Designing a minibinder for a Brevibacterium MarR regulator

The target is a MarR-family DNA-binding transcriptional regulator from an unclassified Brevibacterium.

Target sequence: MELGTADLRILWMFADGKSRTLKEIAAELSLEQSTVNRQINAAMAEGLLQRSRRSGDSAHEISRTEKGARIFEDDVATALTAFASGLDALGDRVDDFLEDFTRFVAAYGSAVRPDDSAVGSDTQ

Starting minibinder sequence: MSPEEEAGFFIKNLVVMLEVLVELLRRTKDPKERKIIKRIAQILFDLFDIMEEQWEREGGDYDEEVVALLEEMKSLRRRFEEVAEE

Backbone model:
Amino acid sequence: MELGTADLRILWMFADGKSRTLKEIAAELSLEQSTVNRQINAAMAEGLLQRSRRSGDSAHEISRTEKGARIFEDDVATALTAFASGLDALGDRVDDFLEDFTRFVAAYGSAVRPDDSAVGSDTQ
Amino acid sequence: MSPEEEAGFFIKNLVVMLEVLVELLRRTKDPKERKIIKRIAQILFDLFDIMEEQWEREGGDYDEEVVALLEEMKSLRRRFEEVAEE
């Protein structure tokens, strides 16, 4: 099962298995409360998150549902296995690949910067 | 897709890839594997920094979605540093 980007980002926050209040979620994500409410309500409507009341506390906690935890762990396992398989396919060439990837990223950065971007740091 | 939509799509996927790498690092105990994951994550953070710089230079949109992605990257970098020390 494939999660949408917004659902995946929200569920990754709960990967530690802890519950959180809406205030804590907004603070951790540095998001407006209305945006957090919208994203959390959508995830609850999909059955991925749930709301409950802390014992002796007026604040409501958000946590993963059983469905949300299962879907998250299945998607994580798939992604981690795929990543590990890619690294295994490289075998002894992992270091060479990462060196080439580093050069690719550096070349990309040079290509998208203005002609004088390399010297701009001197004027800071 | 327009170039702006392609860049936005790429950045969103970069965020997802980094989420996976942070979780992989959290679950991986072998020092060799952790070193490789750390290298990959650092390369992707550097790529994001380049793209963010380009976005700002071109007077890029700072609508609500872009702001959320930028804040997500700050949170990811912080979490990566914490997990890397473990």
């Amino acid at each position: 099962m494939e999660l949408g980007t917004a659902d995946l980002r929200i569920l990754w926050m709960f990967a530690d298995g802890k519950s959180r209040t809406l205030k804590e979620i907004a603070a951790e994500l540095s998001l407006e409360q209305s945006t957090v409410n919208r994203q959390i309500n959508a995830a609850m409507a999909e059955g991925l998150l749930q709301r409950s009341r802390r014992s002796g506390d007026s604040a409501h906690e958000i946590s993963r549902t059983e469905k949300g935890a299962r879907i998250f762990e299945d998607d994580v396992a798939t992604a981690l296995t795929a990543f590990a398989s890619g690294l295994d396919a490289l075998g002894d060439r992992v270091d060479d690949f990462l060196e080439d990837f580093t050069r690719f990223v550096a070349a990309y950065g040079s290509a998208v910067r203005p002609d004088d971007s390399a010297v701009g740091s001197d004027t800071q | 897709m327009s170039p702006e939509e392609e860049a936005g799509f790429f950045i969103k996927n970069l965020v997802v890839m980094l989420e996976v790498l942070v979780e992989l690092l959290r679950r991986t105990k072998d020092p060799k594997e952790r070193k490789i994951i750390k290298r990959i994550a650092q390369i992707l953070f550097d790529l994001f920094d380049i793209m963010e710089e380009q976005w700002e230079r071109e007077g890029g949109d700072y609508d609500e979605e872009v702001v959320a992605l930028l804040e997500e990257m700050k949170s990811l970098r912080r979490r990566f540093e914490e997990v890397a020390e473990e």

All structures and effects described here come from computation, not from experiment.

1. After Glu64Phe, Leu69Tyr and Glu71Asp in its third helix, does the binder attach better than the starting design? No, it is predicted to attach about as before. Phe64, like the glutamate it replaces, finds no lasting partner. Tyr69 reaches the target's Thr5, while the shorter Asp71 loses a hydrogen bond to the target's Ser30. Gain and loss may cancel, and the starting design remains the current lead.

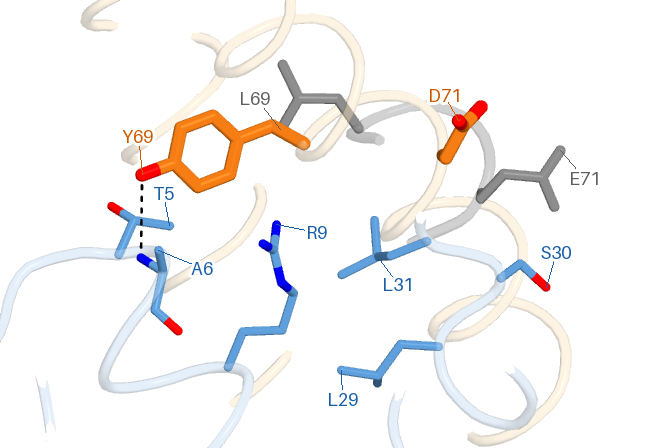
Glu71Asp and Leu69Tyr near target Thr5, Leu29 and Ser30, with old side chains in gray, new ones in orange and target residues in blue. The close-ups each come from a single predicted structure, whose polar contacts are dashed; the text goes by what most predictions agree on, which may be fewer bonds.

2. Are Ile36Pro, Ile50Leu and Gln54Leu, all in the second helix, harmful or helpful to the complex? Harmful, by prediction. In the current lead, Ile36 meets the target's Leu87 and Val94, Ile50 its Val105, Tyr108 and Gly109, and Gln54 its Val112. The new binder cannot be placed reliably, so its contacts are unknown. Proline tends to break helices, making it a plausible suspect.

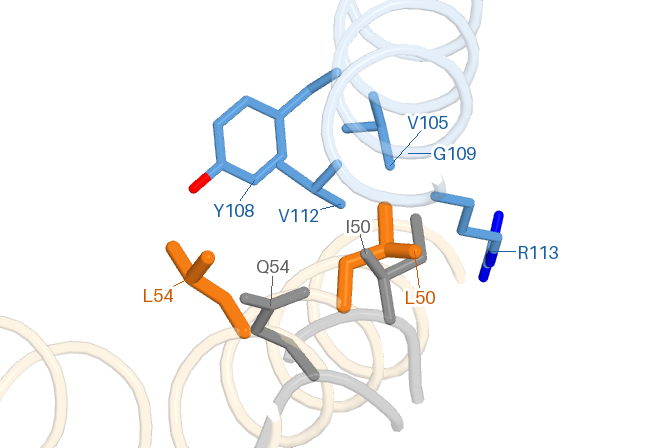
Ile50Leu and Gln54Leu beside target Val105, Tyr108 and Val112.

3. Do Glu23Ile, Ile40Phe and Ile50Leu leave the binder's affinity intact? Yes, predicted affinity is about the same. On the first helix, Ile23 keeps the contact with the target's Trp12. The larger Phe40 adds the target's Phe101 to its Phe83 and Leu98, and Leu50 retains isoleucine's partners. Contacts with the target's Val112 and Ser30 disappear elsewhere, perhaps offsetting any gain. The current lead stands.

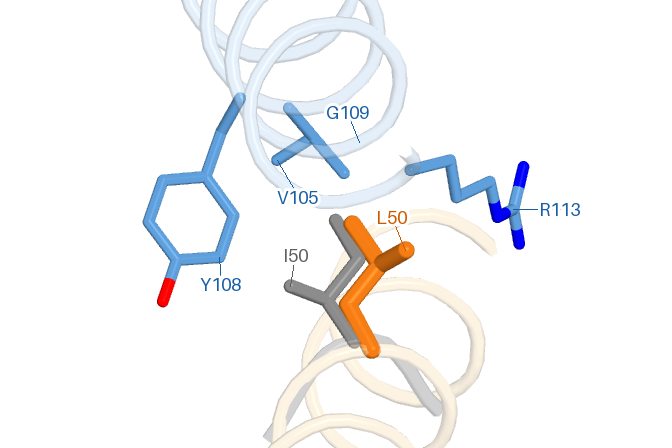
Ile50Leu near target Val105, Tyr108 and Gly109, with the old binder overlaid on the new pose.

4. Could Glu23Asp, Ile50Val and Ala68Gln give the binder a tighter hold? No, the modelled hold is looser. Asp23 and Val50 shorten side chains that lie against the target's Trp12 and Tyr108, respectively, while Gln68 enlarges a third-helix residue at the edge of the interface. Lost reach may matter, but the new arrangement is too uncertain to tell.

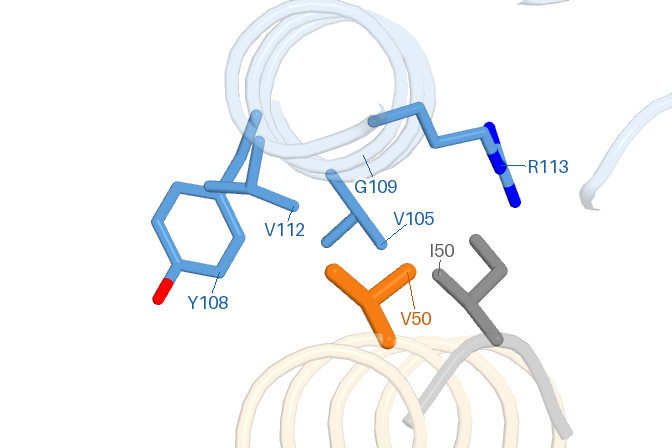
Ile50Val alongside target Val105, Tyr108 and Gly109.

5. With Glu23Ile and Ile50Asn, does the binder attach better than before? Yes, it is predicted to attach better, and this becomes the current lead. Ile23 touches the target's Phe72 and Val76 as well as Trp12, a nonpolar setting that suits it. Asn50 stays against the target's Tyr108 and Gly109, and its amide hydrogen-bonds to the target's Val105 backbone and Arg113. Since design 3 includes Ile23 without improving, these bonds are a likely contributor, though neither substitution is tested alone.

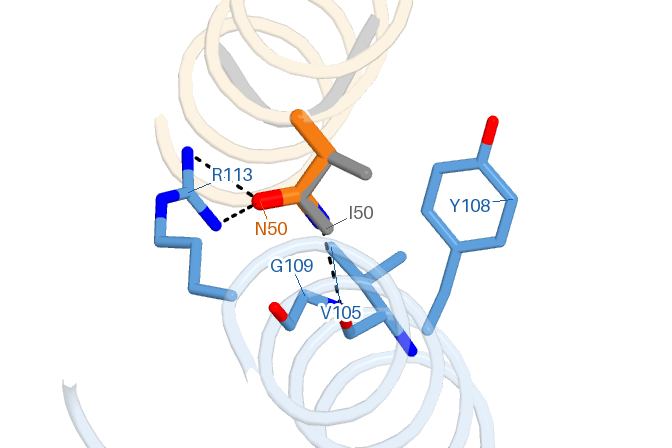
Ile50Asn with target Val105, Tyr108, Gly109 and Arg113, the old binder superimposed on the new pose.

6. Is the pairing of Arg26Ser and Arg57Leu harmful or helpful? It is computed to be harmful. Ser26, on the first helix, only grazes the target's Trp12, where arginine rests against it. On the second helix, Leu57 cannot reproduce arginine's salt bridge to the target's Asp115 or its hydrogen bond to the Val112 backbone. Losing these polar links probably contributes, and the current lead keeps both arginines.

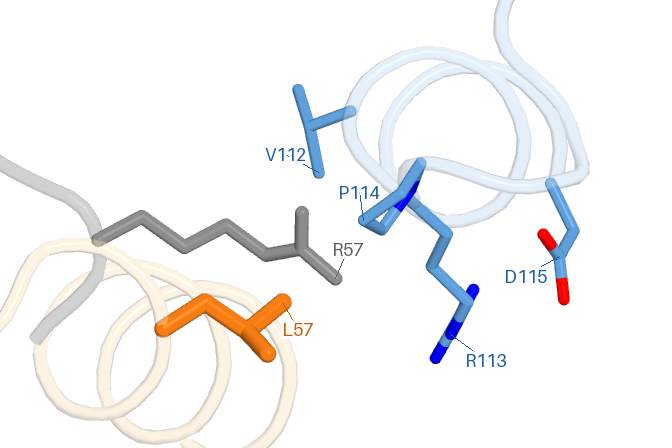
Arg57Leu near target Val112, Pro114 and Asp115.

7. Does affinity survive Glu19Asn and Val20Ala in the first helix? No, predicted affinity drops. Position 19 trades the target's Arg9 for Trp12, while alanine only brushes the target's Ala79, which valine contacts properly. Removing two methyl groups may leave a gap, though Asn19 could share the blame.

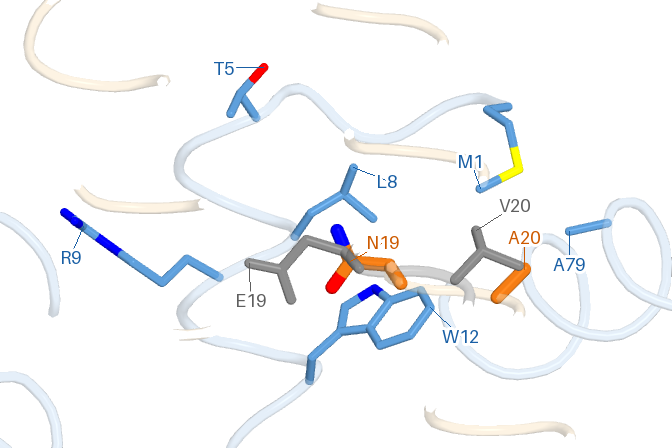
Val20Ala and Glu19Asn among target Arg9, Trp12 and Ala79.

8. Could Arg26Tyr and Ile43Leu tighten the hold on the target? No, the expected hold stays similar. Tyr26 takes over arginine's contact with the target's Trp12. Midway along the second helix, Leu43 keeps the target's Phe101 but exchanges Leu98 and Val105 for Thr102. A differently branched nonpolar side chain seems tolerable here, but neither substitution is kept.

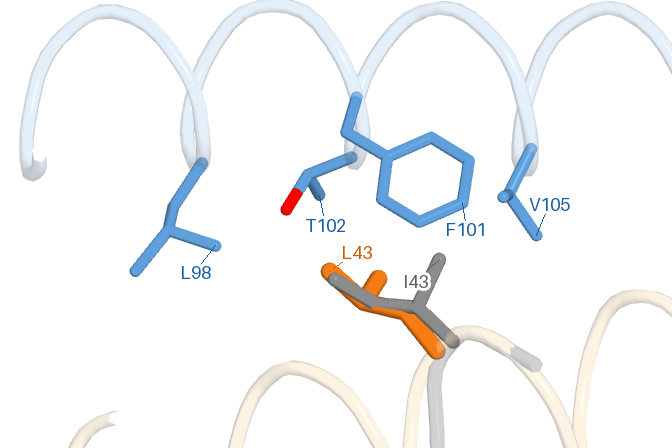
Ile43Leu facing target Leu98, Phe101, Thr102 and Val105.

9. Does the binder attach better after Asn50Phe, Gln54Met and Arg78Gln? No, it is predicted to attach far less well. Phe50 covers the same target patch as asparagine but cannot hydrogen-bond to the Val105 backbone or Arg113. Met54 likewise gives up a hydrogen bond to the target's Tyr108. Gln78, on the third helix, gains one to the target's Ser30 without rescuing the design. This stretch of the second helix appears to need polar partners more than bulk.

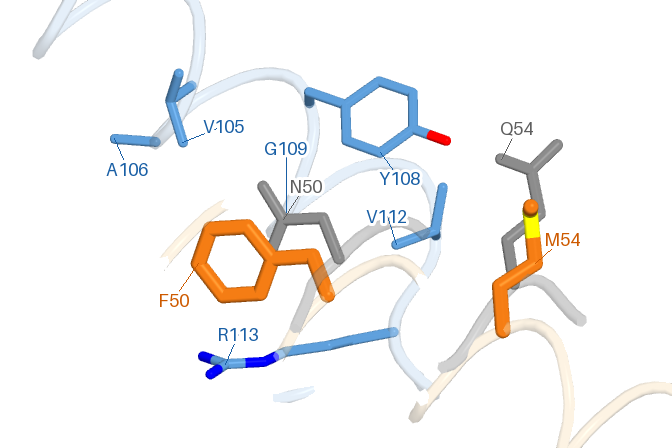
Asn50Phe and Gln54Met by target Val105, Tyr108, Val112 and Arg113.

10. Do Glu19Trp and Arg39Val harm or help the complex? They harm it greatly in the prediction. Trp19 spreads from the target's Arg9 onto Leu8 and Trp12. Val39, on the second helix, still touches the target's Leu98 but loses the salt bridge to Asp95, and the binder's Leu44 and Met51 lose contacts too. The missing charge, the bulky ring or both could be responsible.

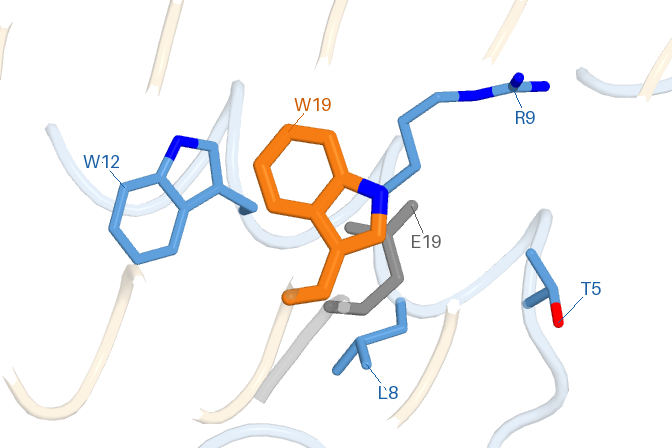
Glu19Trp next to target Leu8, Arg9 and Trp12.

11. Do Val16Gln, Arg26Gln and Asp46Leu leave affinity intact? No, computed affinity falls. Gln16, on the first helix, keeps the target's Thr5 but loses Met1, and Gln26 hydrogen-bonds to its Trp12. Leu46 settles against the target's Val105 and Ala106, yet its second-helix neighbors Ile43, Leu44 and Leu47 all give up contacts. The new interactions may come at the expense of existing nonpolar packing.

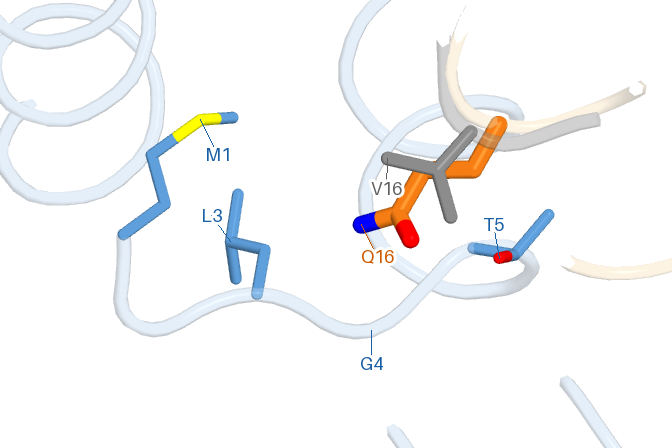
Val16Gln near target Met1 and Thr5.

12. Might Glu19Tyr and Glu53Lys give a tighter hold? No, the predicted hold is looser. Tyr19 adds the target's Leu8 to Arg9. Lys53, on the second helix, loses the target's Val112 and puts a positive charge beside its Arg113. Repulsion is a reasonable guess, although the tyrosine's effect cannot be separated out.

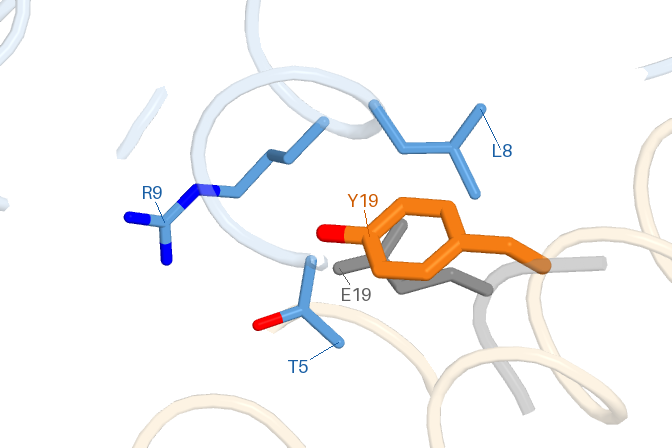
Glu19Tyr with target Thr5, Leu8 and Arg9.

13. After Glu19Leu and Arg26Ser, does the binder attach better? Yes, modelled attachment improves, and both substitutions enter the current lead. Leu19 extends from the target's Arg9 to Leu8 and Trp12, as tryptophan does, but without costing contacts elsewhere, perhaps because it is smaller. Ser26 now hydrogen-bonds to the target's Trp12. The same serine hardly engages that ring in design 6, so its role seems to depend on the rest of the binder.

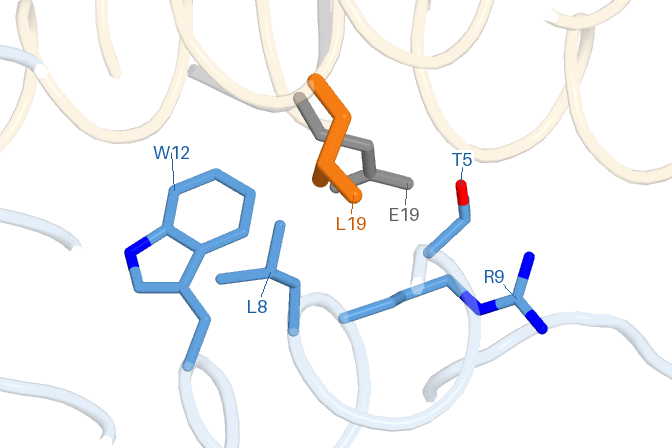
Glu19Leu beside target Leu8, Arg9 and Trp12.

14. Are Lys32Arg and Gln54His, toward opposite ends of the second helix, harmful or helpful? Harmful, according to the prediction. Position 32 has no lasting target contact with either side chain. His54 stays against the target's Val112 but lacks glutamine's hydrogen bond to Tyr108, and the binder's Leu47 also leaves that tyrosine. These losses may explain the decline.

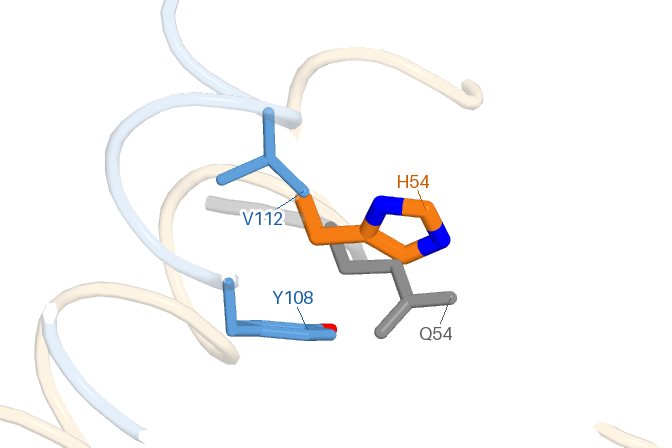
Gln54His near target Tyr108 and Val112.

15. Is affinity preserved with Ile23Leu, Ile36Val and Arg39Met? No, predicted affinity drops sharply. Ile23 reaches the target's Leu8, Trp12, Phe72 and Val76, whereas Leu23 retains only Trp12, suggesting that branching matters. The shorter Val36 loses the target's Leu87. Met39 keeps its Leu98 contact but removes a positive charge, which may matter even though Arg39 shows no salt bridge in the current lead.

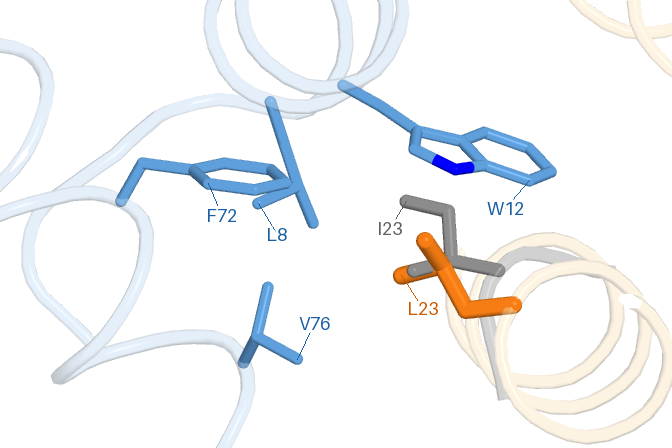
Ile23Leu among target Leu8, Trp12, Phe72 and Val76.

16. Could Val16Asp and Ile36Val strengthen the binder's hold? No, the computed hold stays similar, and the current lead is unchanged. Asp16 adds a hydrogen bond to the target's Thr5, while Val36 again loses its Leu87. Unless that bond masks a large penalty, Val36 is unlikely to be the main problem in design 15.

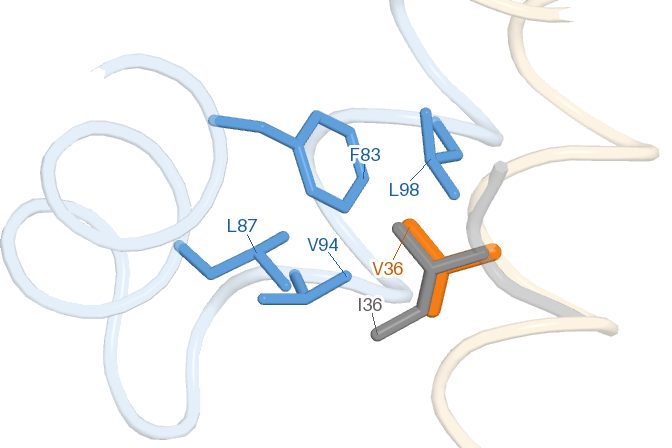
Ile36Val alongside target Phe83, Leu87 and Val94.

17. With Glu33Leu, Ile40Leu and Gln54His in the second helix, does the binder attach better than before? Yes, it is predicted to attach better, and all three are kept. Leu33 reaches the target's Phe83, where glutamate has no steady partner, and Leu40 adds the target's Phe101 to Phe83 and Leu98. Unlike in design 14, His54 preserves the hydrogen bond to the target's Tyr108. Fuller coverage of the aromatic patch plausibly outweighs Ile23's loss of the target's Phe72 and Val76.

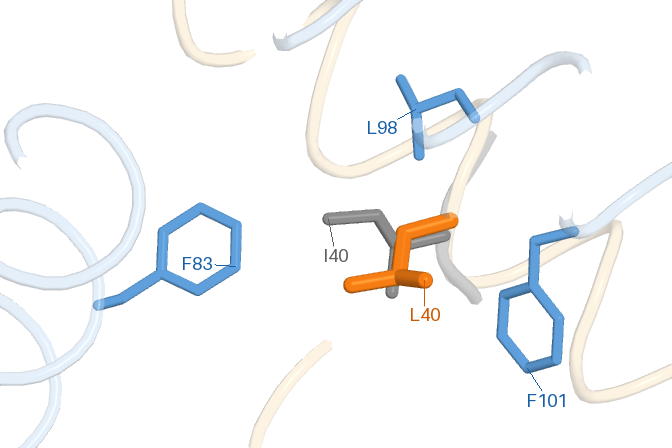
Ile40Leu facing target Phe83, Leu98 and Phe101.

Design 17 is the best overall and is predicted to bind far better than the start. It carries Glu19Leu, Glu23Ile, Arg26Ser, Glu33Leu, Ile40Leu, Ile50Asn and Gln54His.

Final sequence: MSPEEEAGFFIKNLVVMLLVLVILLSRTKDPKLRKIIKRLAQILFDLFDNMEEHWEREGGDYDEEVVALLEEMKSLRRRFEEVAEE

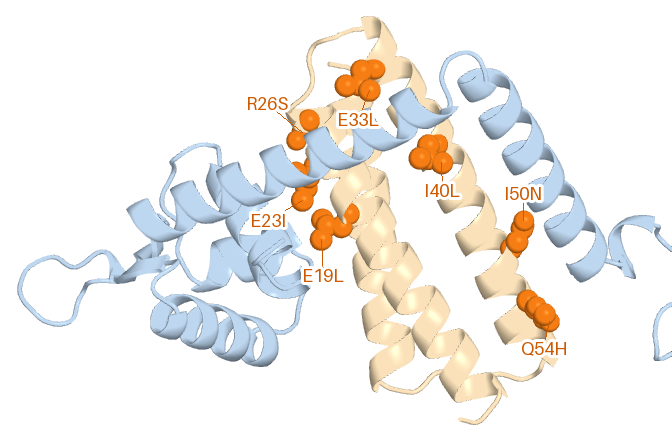
The final complex, with the target in pale blue, the binder in pale orange and side chains that differ from the start as orange spheres.

The predictions favor a nonpolar face across the binder's first two helices. Leu19 and Ile23 cover the target's Leu8 and Trp12, with Ser26 hydrogen-bonding to the tryptophan. Leucines and isoleucines at binder positions 24, 33, 36, 40, 43, 44 and 47 meet the target surface around Phe83, Leu98, Phe101 and Val105.

Around that face, they favor matched polar groups: Asn50 for the target's Val105 backbone and Arg113, a hydrogen-bonding residue at 54 for its Tyr108, Arg57 for its Val112 backbone, and Arg39 near its Asp95. They disfavor designs that make these positions nonpolar, shrink Val20, swap Ile23 for leucine, or introduce Pro36 or Lys53. Both designs with an aromatic residue at 19 also fare poorly. Because the substitutions come in groups, each preference for a single position remains an inference.